The target is 5-carboxymethyl-2-hydroxymuconate isomerase.

Target sequence: MPHLHLEYTANLTNLAVEKTLLRLNNVLMASGQFGSEFDIKSRAVKVETFLVGTSLSPRGFMAVRLSLLSGRSPQVKKQLSESLLAALQDLGDWPADIQVQLSVQVIDMDRESYSKVAIG

Starting minibinder sequence: VPPWFDDDDMKEFFNVRIKMLEHAMARGLSPDAQREAEELMRQALAARAAGAGFDRLYELSEAILELVERNN

Backbone model:
């Protein structure tokens, strides 16, 4: 049951957030690791207050966390993180005067304590 | 369809739907579902090669999703 969390700094003003979430979900579906597209739950948070390091230069970031039920190999998780990172790099429209860092982390969820139900 | 979803988005989306169909076929389908998937794949590849418009790609994308979901 994949949960995707995108955080991005508010100074990335050209970001098409809904399109970005769809592209990230598409990466997950293209991986063949998920049987149902309906199970992917993605959200984005604009980070209004942020600081990157100690520099006075303009900086920003986009950070993706992908939470998965446990059981996938390290190789599969690395492939997922690399594919999501590539999709972030391909977005384009980066502000020319901002140093932007992109990261993706894959986190295992405890399978035995995960619960869900669909309404409707 | 969201208003920001344009022709380029549709093409990318369609390619992902084709990959989803490929994955479903590789996992194995009943004989009837396999024949349906093979026909849908032929139509999808032909539409892509022909540069089909948004509506056709959307229609095929929905058909792929329905087949994959039904056989999941």
């Amino acid at each position: 049951m994949p949960h995707l969390h995108l955080e991005y700094t508010a100074n990335l003003t050209n970001l098409a957030v809904e399109k970005t979430l769809l592209r990230l979900n598409n990466v997950l579906m293209a991986s063949g690791q998920f049987g149902s597209e309906f199970d992917i739950k993605s959200r984005a948070v604009k980070v209004e207050t942020f600081l990157v390091g100690t520099s006075l230069s303009p900086r920003g970031f986009m950070a993706v966390r992908l939470s998965l039920l446990s059981g996938r190999s390290p190789q599969v998780k690395k492939q997922l993180s690399e594919s999501l990172l590539a999709a972030l790099q391909d977005l384009g429209d980066w502000p020319a005067d901002i140093q932007v860092q992109l990261s993706v982390q894959v986190i295992d969820m405890d399978r035995e304590s995960y619960s869900k139900v669909a309404i409707g | 369809v969201p208003p920001w979803f344009d022709d380029d988005d549709m093409k990318e989306f369609f390619n992902v739907r084709i990959k989803m169909l490929e994955h479903a076929m590789a996992r194995g389908l009943s004989p009837d579902a396999q024949r349906e998937a093979e026909e849908l794949m032929r139509q999808a590849l032909a539409a892509r090669a022909a540069g089909a418009g948004f509506d056709r790609l959307y229609e095929l994308s929905e058909a792929i999703l329905e087949l994959v979901e039904r056989n999941n």

All structures and binding changes described here are computed predictions, not measurements.

## Variant 1

If p.Trp4Ala and p.Asn72Gln are introduced into the starting binder, the first working design, the predicted verdict for binding is severe impairment. Binder Trp4, in a loop, originally hydrogen-bonds to target Glu18 and rests against target Glu18, Lys19 and Leu22, while the binder's terminal Asn72 touches target Gly35. The variant cannot be placed reliably on the target. Losing the broad indole ring is a plausible cause, although the two mutations are not separated.

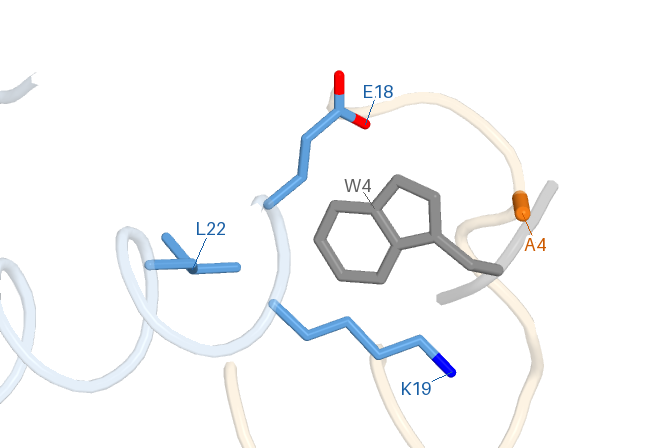
Binder p.Trp4Ala beside target Glu18, Lys19 and Leu22, with the old side chain gray, the new one orange and target residues blue. Each close-up shows one of several predicted models, with close polar atoms joined by dashes; only those that persist from model to model count as bonds in the text.

## Variant 2

Following p.Glu12Gln, the modelled complex is about equally stable. Removing this charge from the binder's first helix reduces a salt bridge with target Arg23 to a glancing contact. Binder Asp9 now pairs with that arginine, which may offset the loss. The working design keeps Glu12.

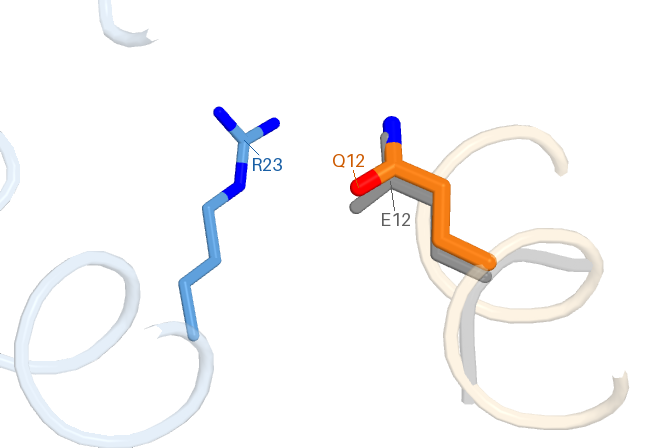
Binder p.Glu12Gln beside target Arg23.

## Variant 3

Against the target, the variant with p.Lys19Tyr and p.Asn72Thr is predicted to perform worse than the working design. Binder Lys19, in the first helix, originally lies against target Ala30, and binder Asn72 against target Gly35. A rigid ring may fit less readily than a flexible lysine, but without a dependable structure neither mutation can be singled out. Both are dropped.

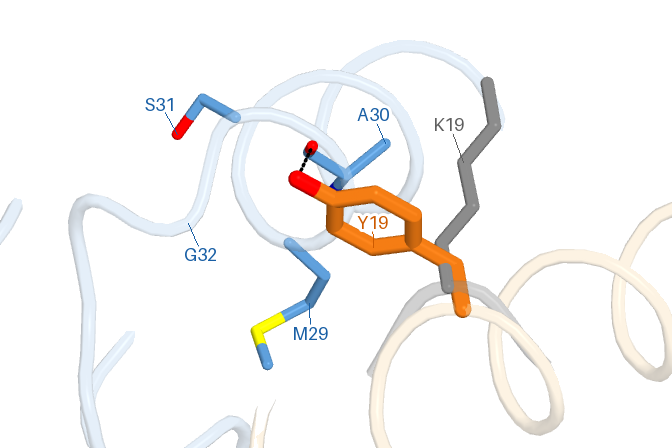
Binder p.Lys19Tyr beside target Met29, Ala30, Ser31 and Gly32.

## Variant 4

If p.Phe5Ala and p.His23Asp are introduced, binding is expected to suffer. In the working design, loop residue Phe5 covers target Leu22, and His23 of the first helix hydrogen-bonds to the backbone of target Ala30 and Gly32. The new arrangement is uncertain. Alanine offers less nonpolar surface, and aspartate may be ill suited to the carbonyl oxygens exposed where a target helix ends. Neither is kept.

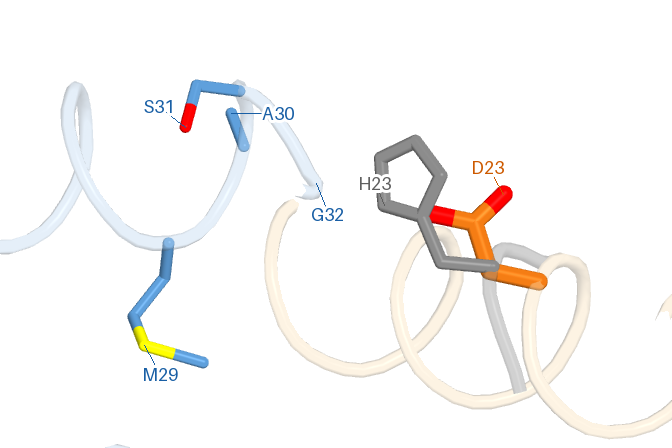
Binder p.His23Asp beside target Met29, Ala30, Ser31 and Gly32.

## Variant 5

Following p.Trp4Arg and p.Phe5Tyr, the complex is computed to be less stable. Both original binder rings touch target Leu22, and the mutations bring a charge and a hydroxyl to that nonpolar contact. This could explain the decline, though no reliable pose emerges. The working design is unchanged.

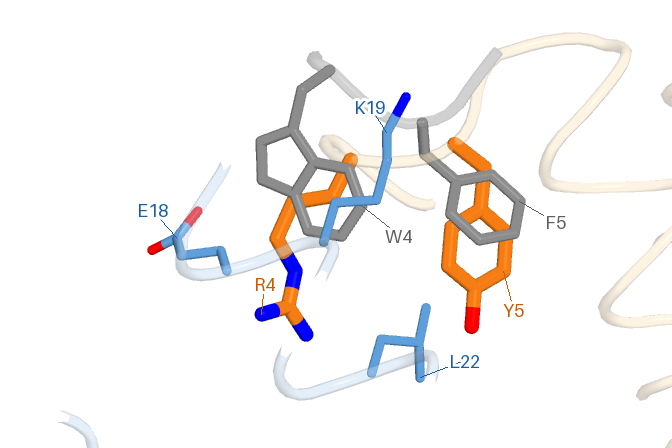
Binder p.Trp4Arg and p.Phe5Tyr, laid onto the earlier design's pose, beside target Glu18, Lys19 and Leu22.

## Variant 6

The variant with p.His23Arg and p.Asn72Gln performs worse than the working design in the prediction. Longer side chains replace both the histidine that bonds to the backbone of target Ala30 and Gly32 and the asparagine beside target Gly35. Their new contacts are too uncertain to explain the result, and the pair is set aside.

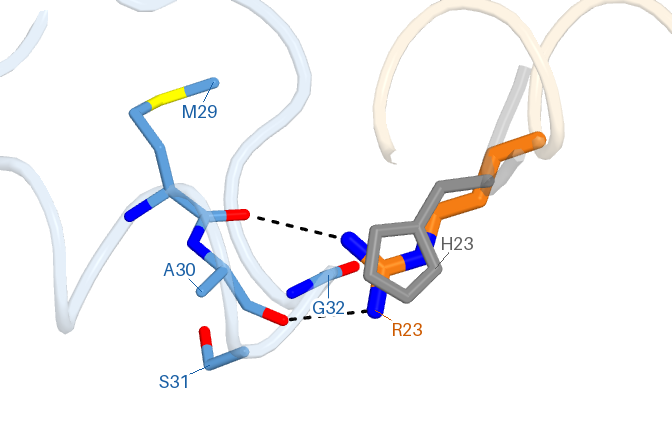
Binder p.His23Arg beside target Met29, Ala30, Ser31 and Gly32.

## Variant 7

If p.Trp4His and p.Val16Arg are introduced, the computed verdict is a large impairment. Histidine offers a smaller ring to target Glu18, Lys19 and Leu22. Arginine puts a long, charged chain in the first helix, where the compact binder Val16 meets target Asn26. Either could disrupt the fit, but the model settles on no clear complex, and neither is retained.

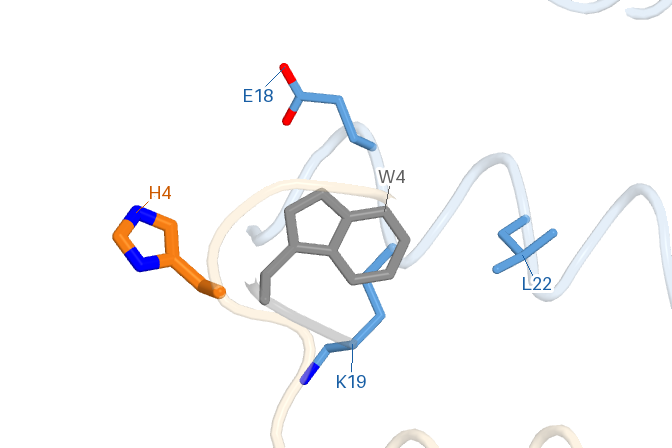
Binder p.Trp4His beside target Glu18, Lys19 and Leu22.

## Variant 8

Following p.His23Phe and p.Gln43Glu, predicted stability is about the same. Binder Phe23 gives up the histidine's hydrogen bonds but lies against target Ala30, Ser31 and Gly32, suggesting that packing can substitute for them. Binder position 43, in the second helix, has no consistent target contact in either form. The working design stays as it is.

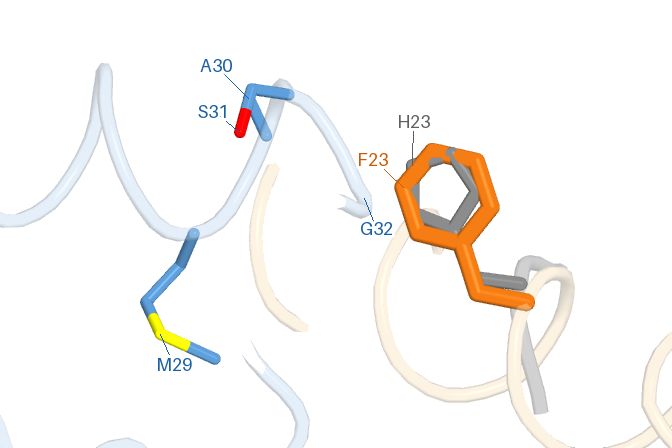
Binder p.His23Phe beside target Met29, Ala30, Ser31 and Gly32.

## Variant 9

Against the target, the variant with p.Val16Phe and p.Asn72Gln is expected to fall below the working design. Phenylalanine may be too bulky for the space that binder Val16 occupies beside target Asn26. That remains an inference, since the pose is unresolved and the residue beside target Gly35 changes too. Both mutations are discarded.

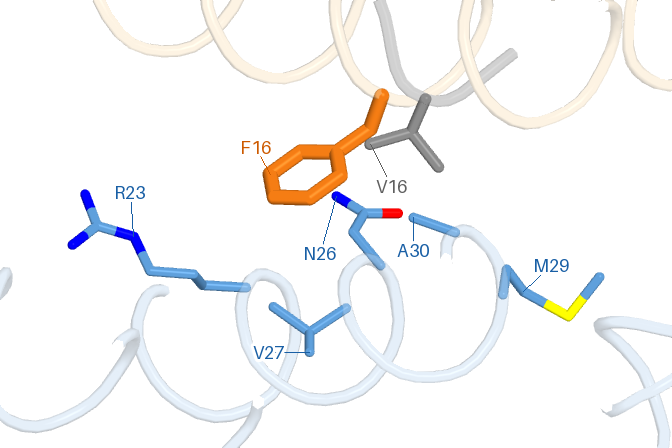
Binder p.Val16Phe beside target Arg23, Asn26, Val27, Met29 and Ala30.

## Variant 10

If p.Glu12Asp and p.Val16Ser are introduced, predicted binding is impaired. Aspartate keeps the charge that pairs with target Arg23 but shortens its reach, while serine presents less nonpolar surface to target Asn26. No trustworthy structure shows which matters more, and neither is carried forward.

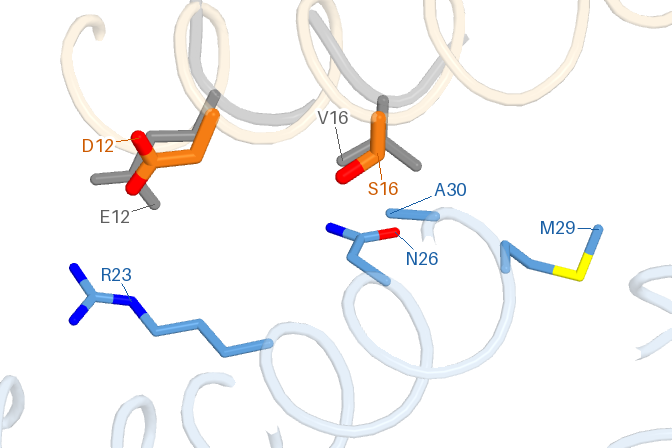
Binder p.Val16Ser and p.Glu12Asp beside target Arg23, Asn26, Met29 and Ala30.

## Variant 11

Following p.Val16Ala alone, the modelled complex is less stable. The mutation removes two methyl groups from the side chain that meets target Asn26. Although the new pose is uncertain, this single change suggests that valine's bulk provides useful packing. Binder Val16 stays.

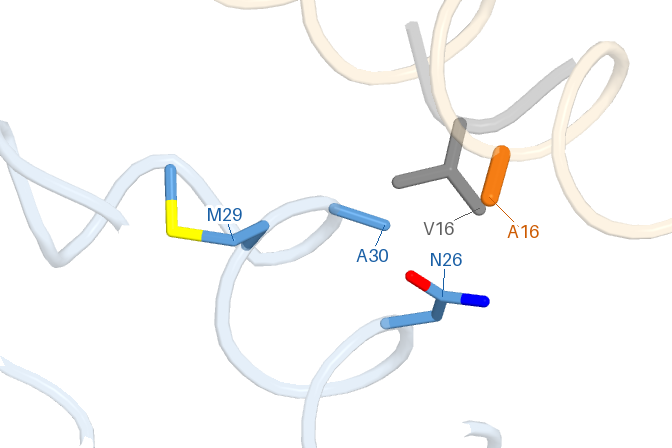
Binder p.Val16Ala beside target Asn26, Met29 and Ala30.

## Variant 12

The variant with p.Glu12Phe and p.Asn72Gln is predicted to perform on par with the working design. Binder Phe12 trades a salt bridge for packing against target Arg23 and Asn26, and binder Asp9 takes over the charge pairing. Binder Gln72 hydrogen-bonds to the backbone of target Gly35, a residue the asparagine only touches, and also meets target Ser36. These contacts bring no clear net gain, and the pair is not adopted.

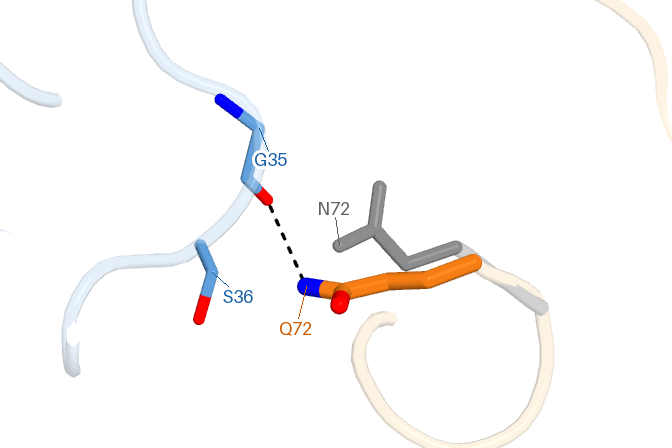
Binder p.Asn72Gln beside target Gly35 and Ser36.

## Variant 13

If p.Met10Val and p.Val16Ala are introduced, the expected verdict is impairment. Binder Met10, in the first helix, has no lasting target contact, whereas binder Val16 meets target Asn26. The variant's placement is unclear, but p.Val16Ala is unfavorable alone and could account for the result. Neither mutation is kept.

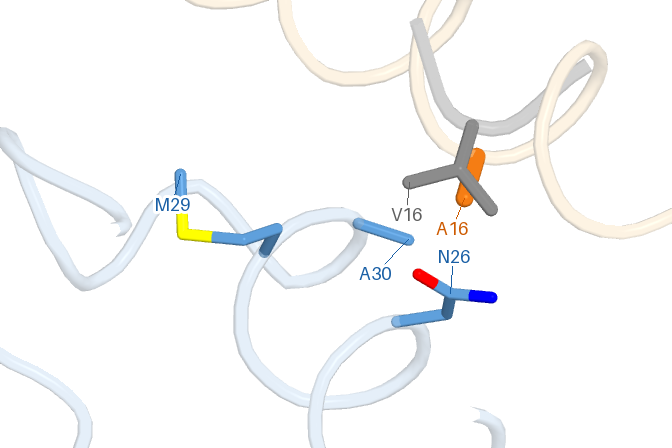
Binder p.Val16Ala beside target Asn26, Met29 and Ala30.

## Variant 14

Following p.Trp4Leu and p.Val16Ser, the complex is predicted to be far less stable. Leucine is nonpolar but lacks tryptophan's flat face and its hydrogen bond to target Glu18, and serine offers less bulk against target Asn26. Both contacts may weaken together, though no convincing pose confirms it. The working design is retained.

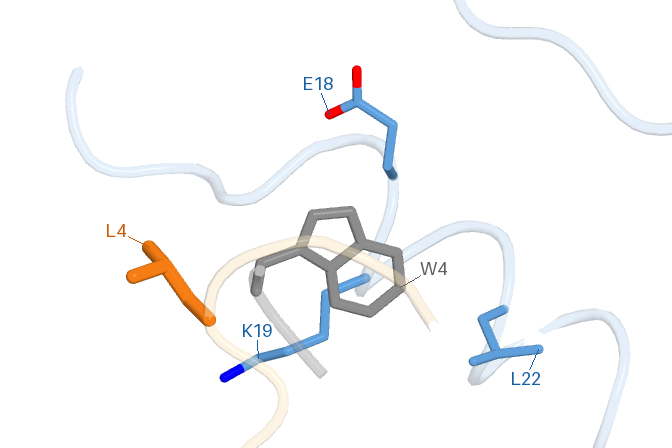
Binder p.Trp4Leu beside target Glu18, Lys19 and Leu22.

## Variant 15

Against the target, the variant with p.Glu12Phe and p.Phe13Asn is computed to perform better than the working design. Binder Phe12 again lies against target Arg23 and Asn26 while binder Asp9 supplies the salt bridge, and binder Val16 gains contact with target Ala30. Binder position 13, in the first helix, only grazes target Asn26 before and after.

Comparison with variant 12 suggests that removing the neighboring ring helps the helix settle, but neither mutation is tested alone. Both enter the working design.

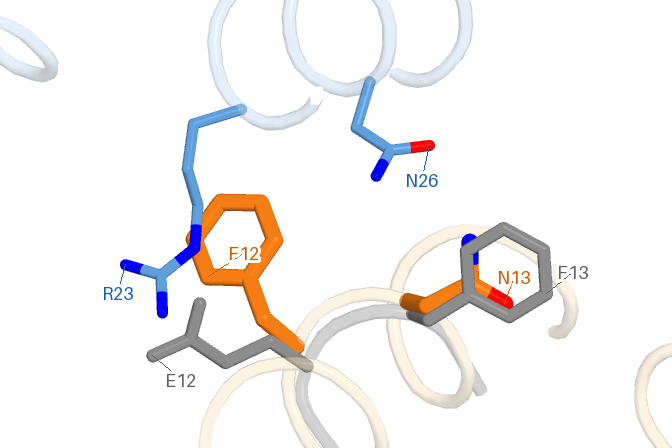
Binder p.Glu12Phe and p.Phe13Asn beside target Arg23 and Asn26.

## Variant 16

If p.Asn13Glu is introduced, the predicted verdict for binding is improvement. Whereas binder Asn13 scarcely reaches target Asn26, Glu13 rests against it and forms a hydrogen bond. The extra methylene probably brings an acceptor within reach of the target's amide. Binder Phe12 also gains contact with target Val27, and Glu13 joins the working design.

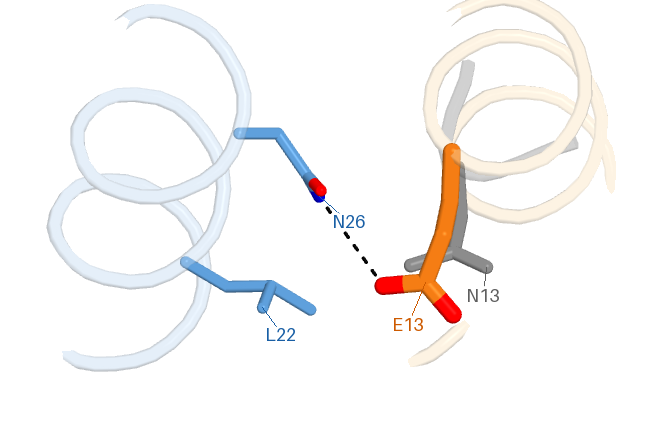
Binder p.Asn13Glu beside target Leu22 and Asn26.

## Variant 17

Following p.His23Arg and p.Gln34Arg, the modelled complex is more stable. Binder Arg23 hydrogen-bonds to the backbone of target Met29 and Ala30, where histidine uses Ala30 and Gly32, and it still touches target Gly32. A positive hydrogen-bond donor plausibly suits the carbonyls at this helix end. Binder Lys19 loses contact with target Ala30, and binder position 34, in the second helix, has no persistent target contact either way.

Both mutations are carried forward, with their contributions unresolved. Since p.His23Arg also appears in the unfavorable variant 6, any benefit from it may depend on the surrounding sequence.

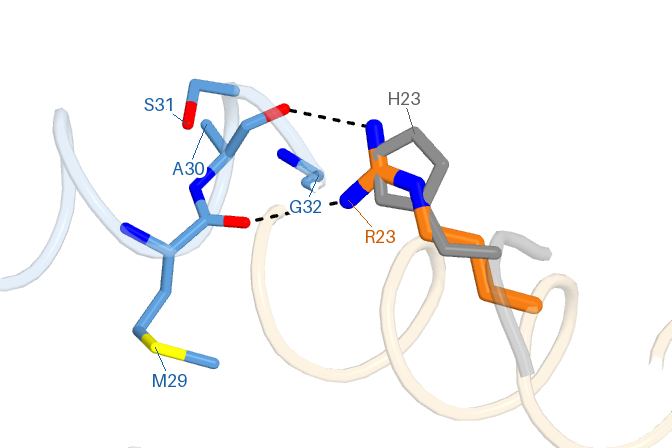
Binder p.His23Arg beside target Met29, Ala30, Ser31 and Gly32.

## Variant 18

Against the target, the p.Trp4Tyr variant is predicted to perform far worse than the working design. Tyrosine still touches target Glu18 and Lys19 but loses both the hydrogen bond to Glu18 and the contact with target Leu22. A salt bridge between binder Asp8 and target Arg23 also disappears. An aromatic ring alone is apparently not enough, and the indole's size and donor position seem to matter. Binder Trp4 stays.

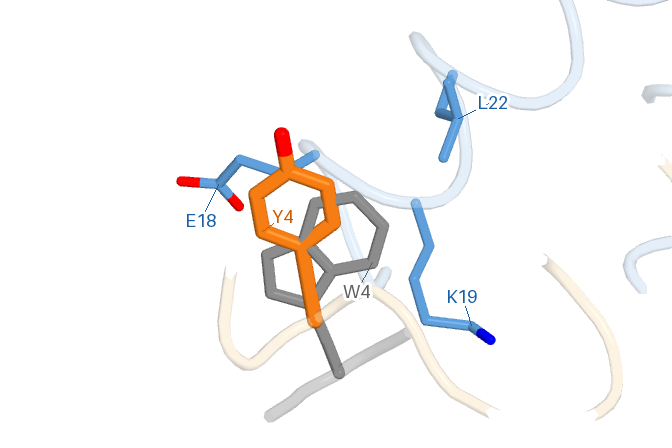
Binder p.Trp4Tyr beside target Glu18, Lys19 and Leu22.

## The resulting design

The best design is variant 17, predicted to bind far better than the start through a confidently modelled interface. Its net mutations are p.Glu12Phe, p.Phe13Glu, p.His23Arg and p.Gln34Arg.

Final sequence: VPPWFDDDDMKFEFNVRIKMLERAMARGLSPDARREAEELMRQALAARAAGAGFDRLYELSEAILELVERNN

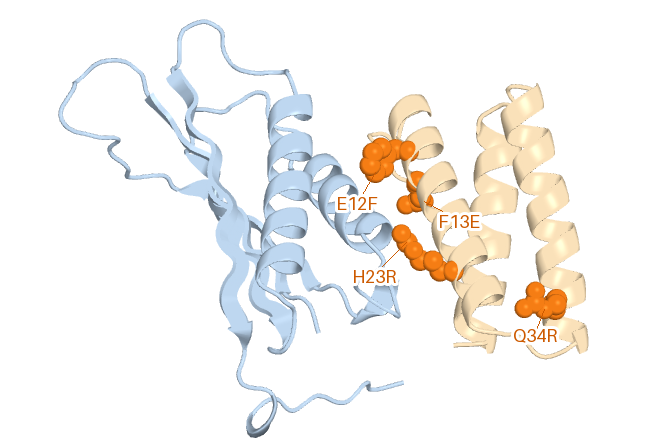
The whole final complex, with the target pale blue, the binder pale orange and side chains that differ from the start as orange spheres.

## What the target wants

The predictions favor tryptophan at binder position 4, spanning target Glu18, Lys19 and Leu22, with binder Phe5 alongside. The binder's acidic Asp6, Asp8 and Asp9 pair with target Lys19 and Arg23, apparently freeing position 12 for a phenylalanine against target Arg23, Asn26 and Val27.

Around target Asn26, they favor a hydrogen-bonding glutamate at binder position 13 and a compact, nonpolar valine at 16. In that setting, binder Arg23 donates hydrogen bonds to the end of the target helix, though it is favored only in company with binder Arg34. Binder Met20 and Leu65 add packing against target Met29 and Glu37, respectively, but neither is varied.

The clearest things to avoid are replacing binder Trp4 and shrinking binder Val16. Paired mutations also argue, less directly, against enlarging Val16, replacing Phe5 or placing aspartate at binder position 23.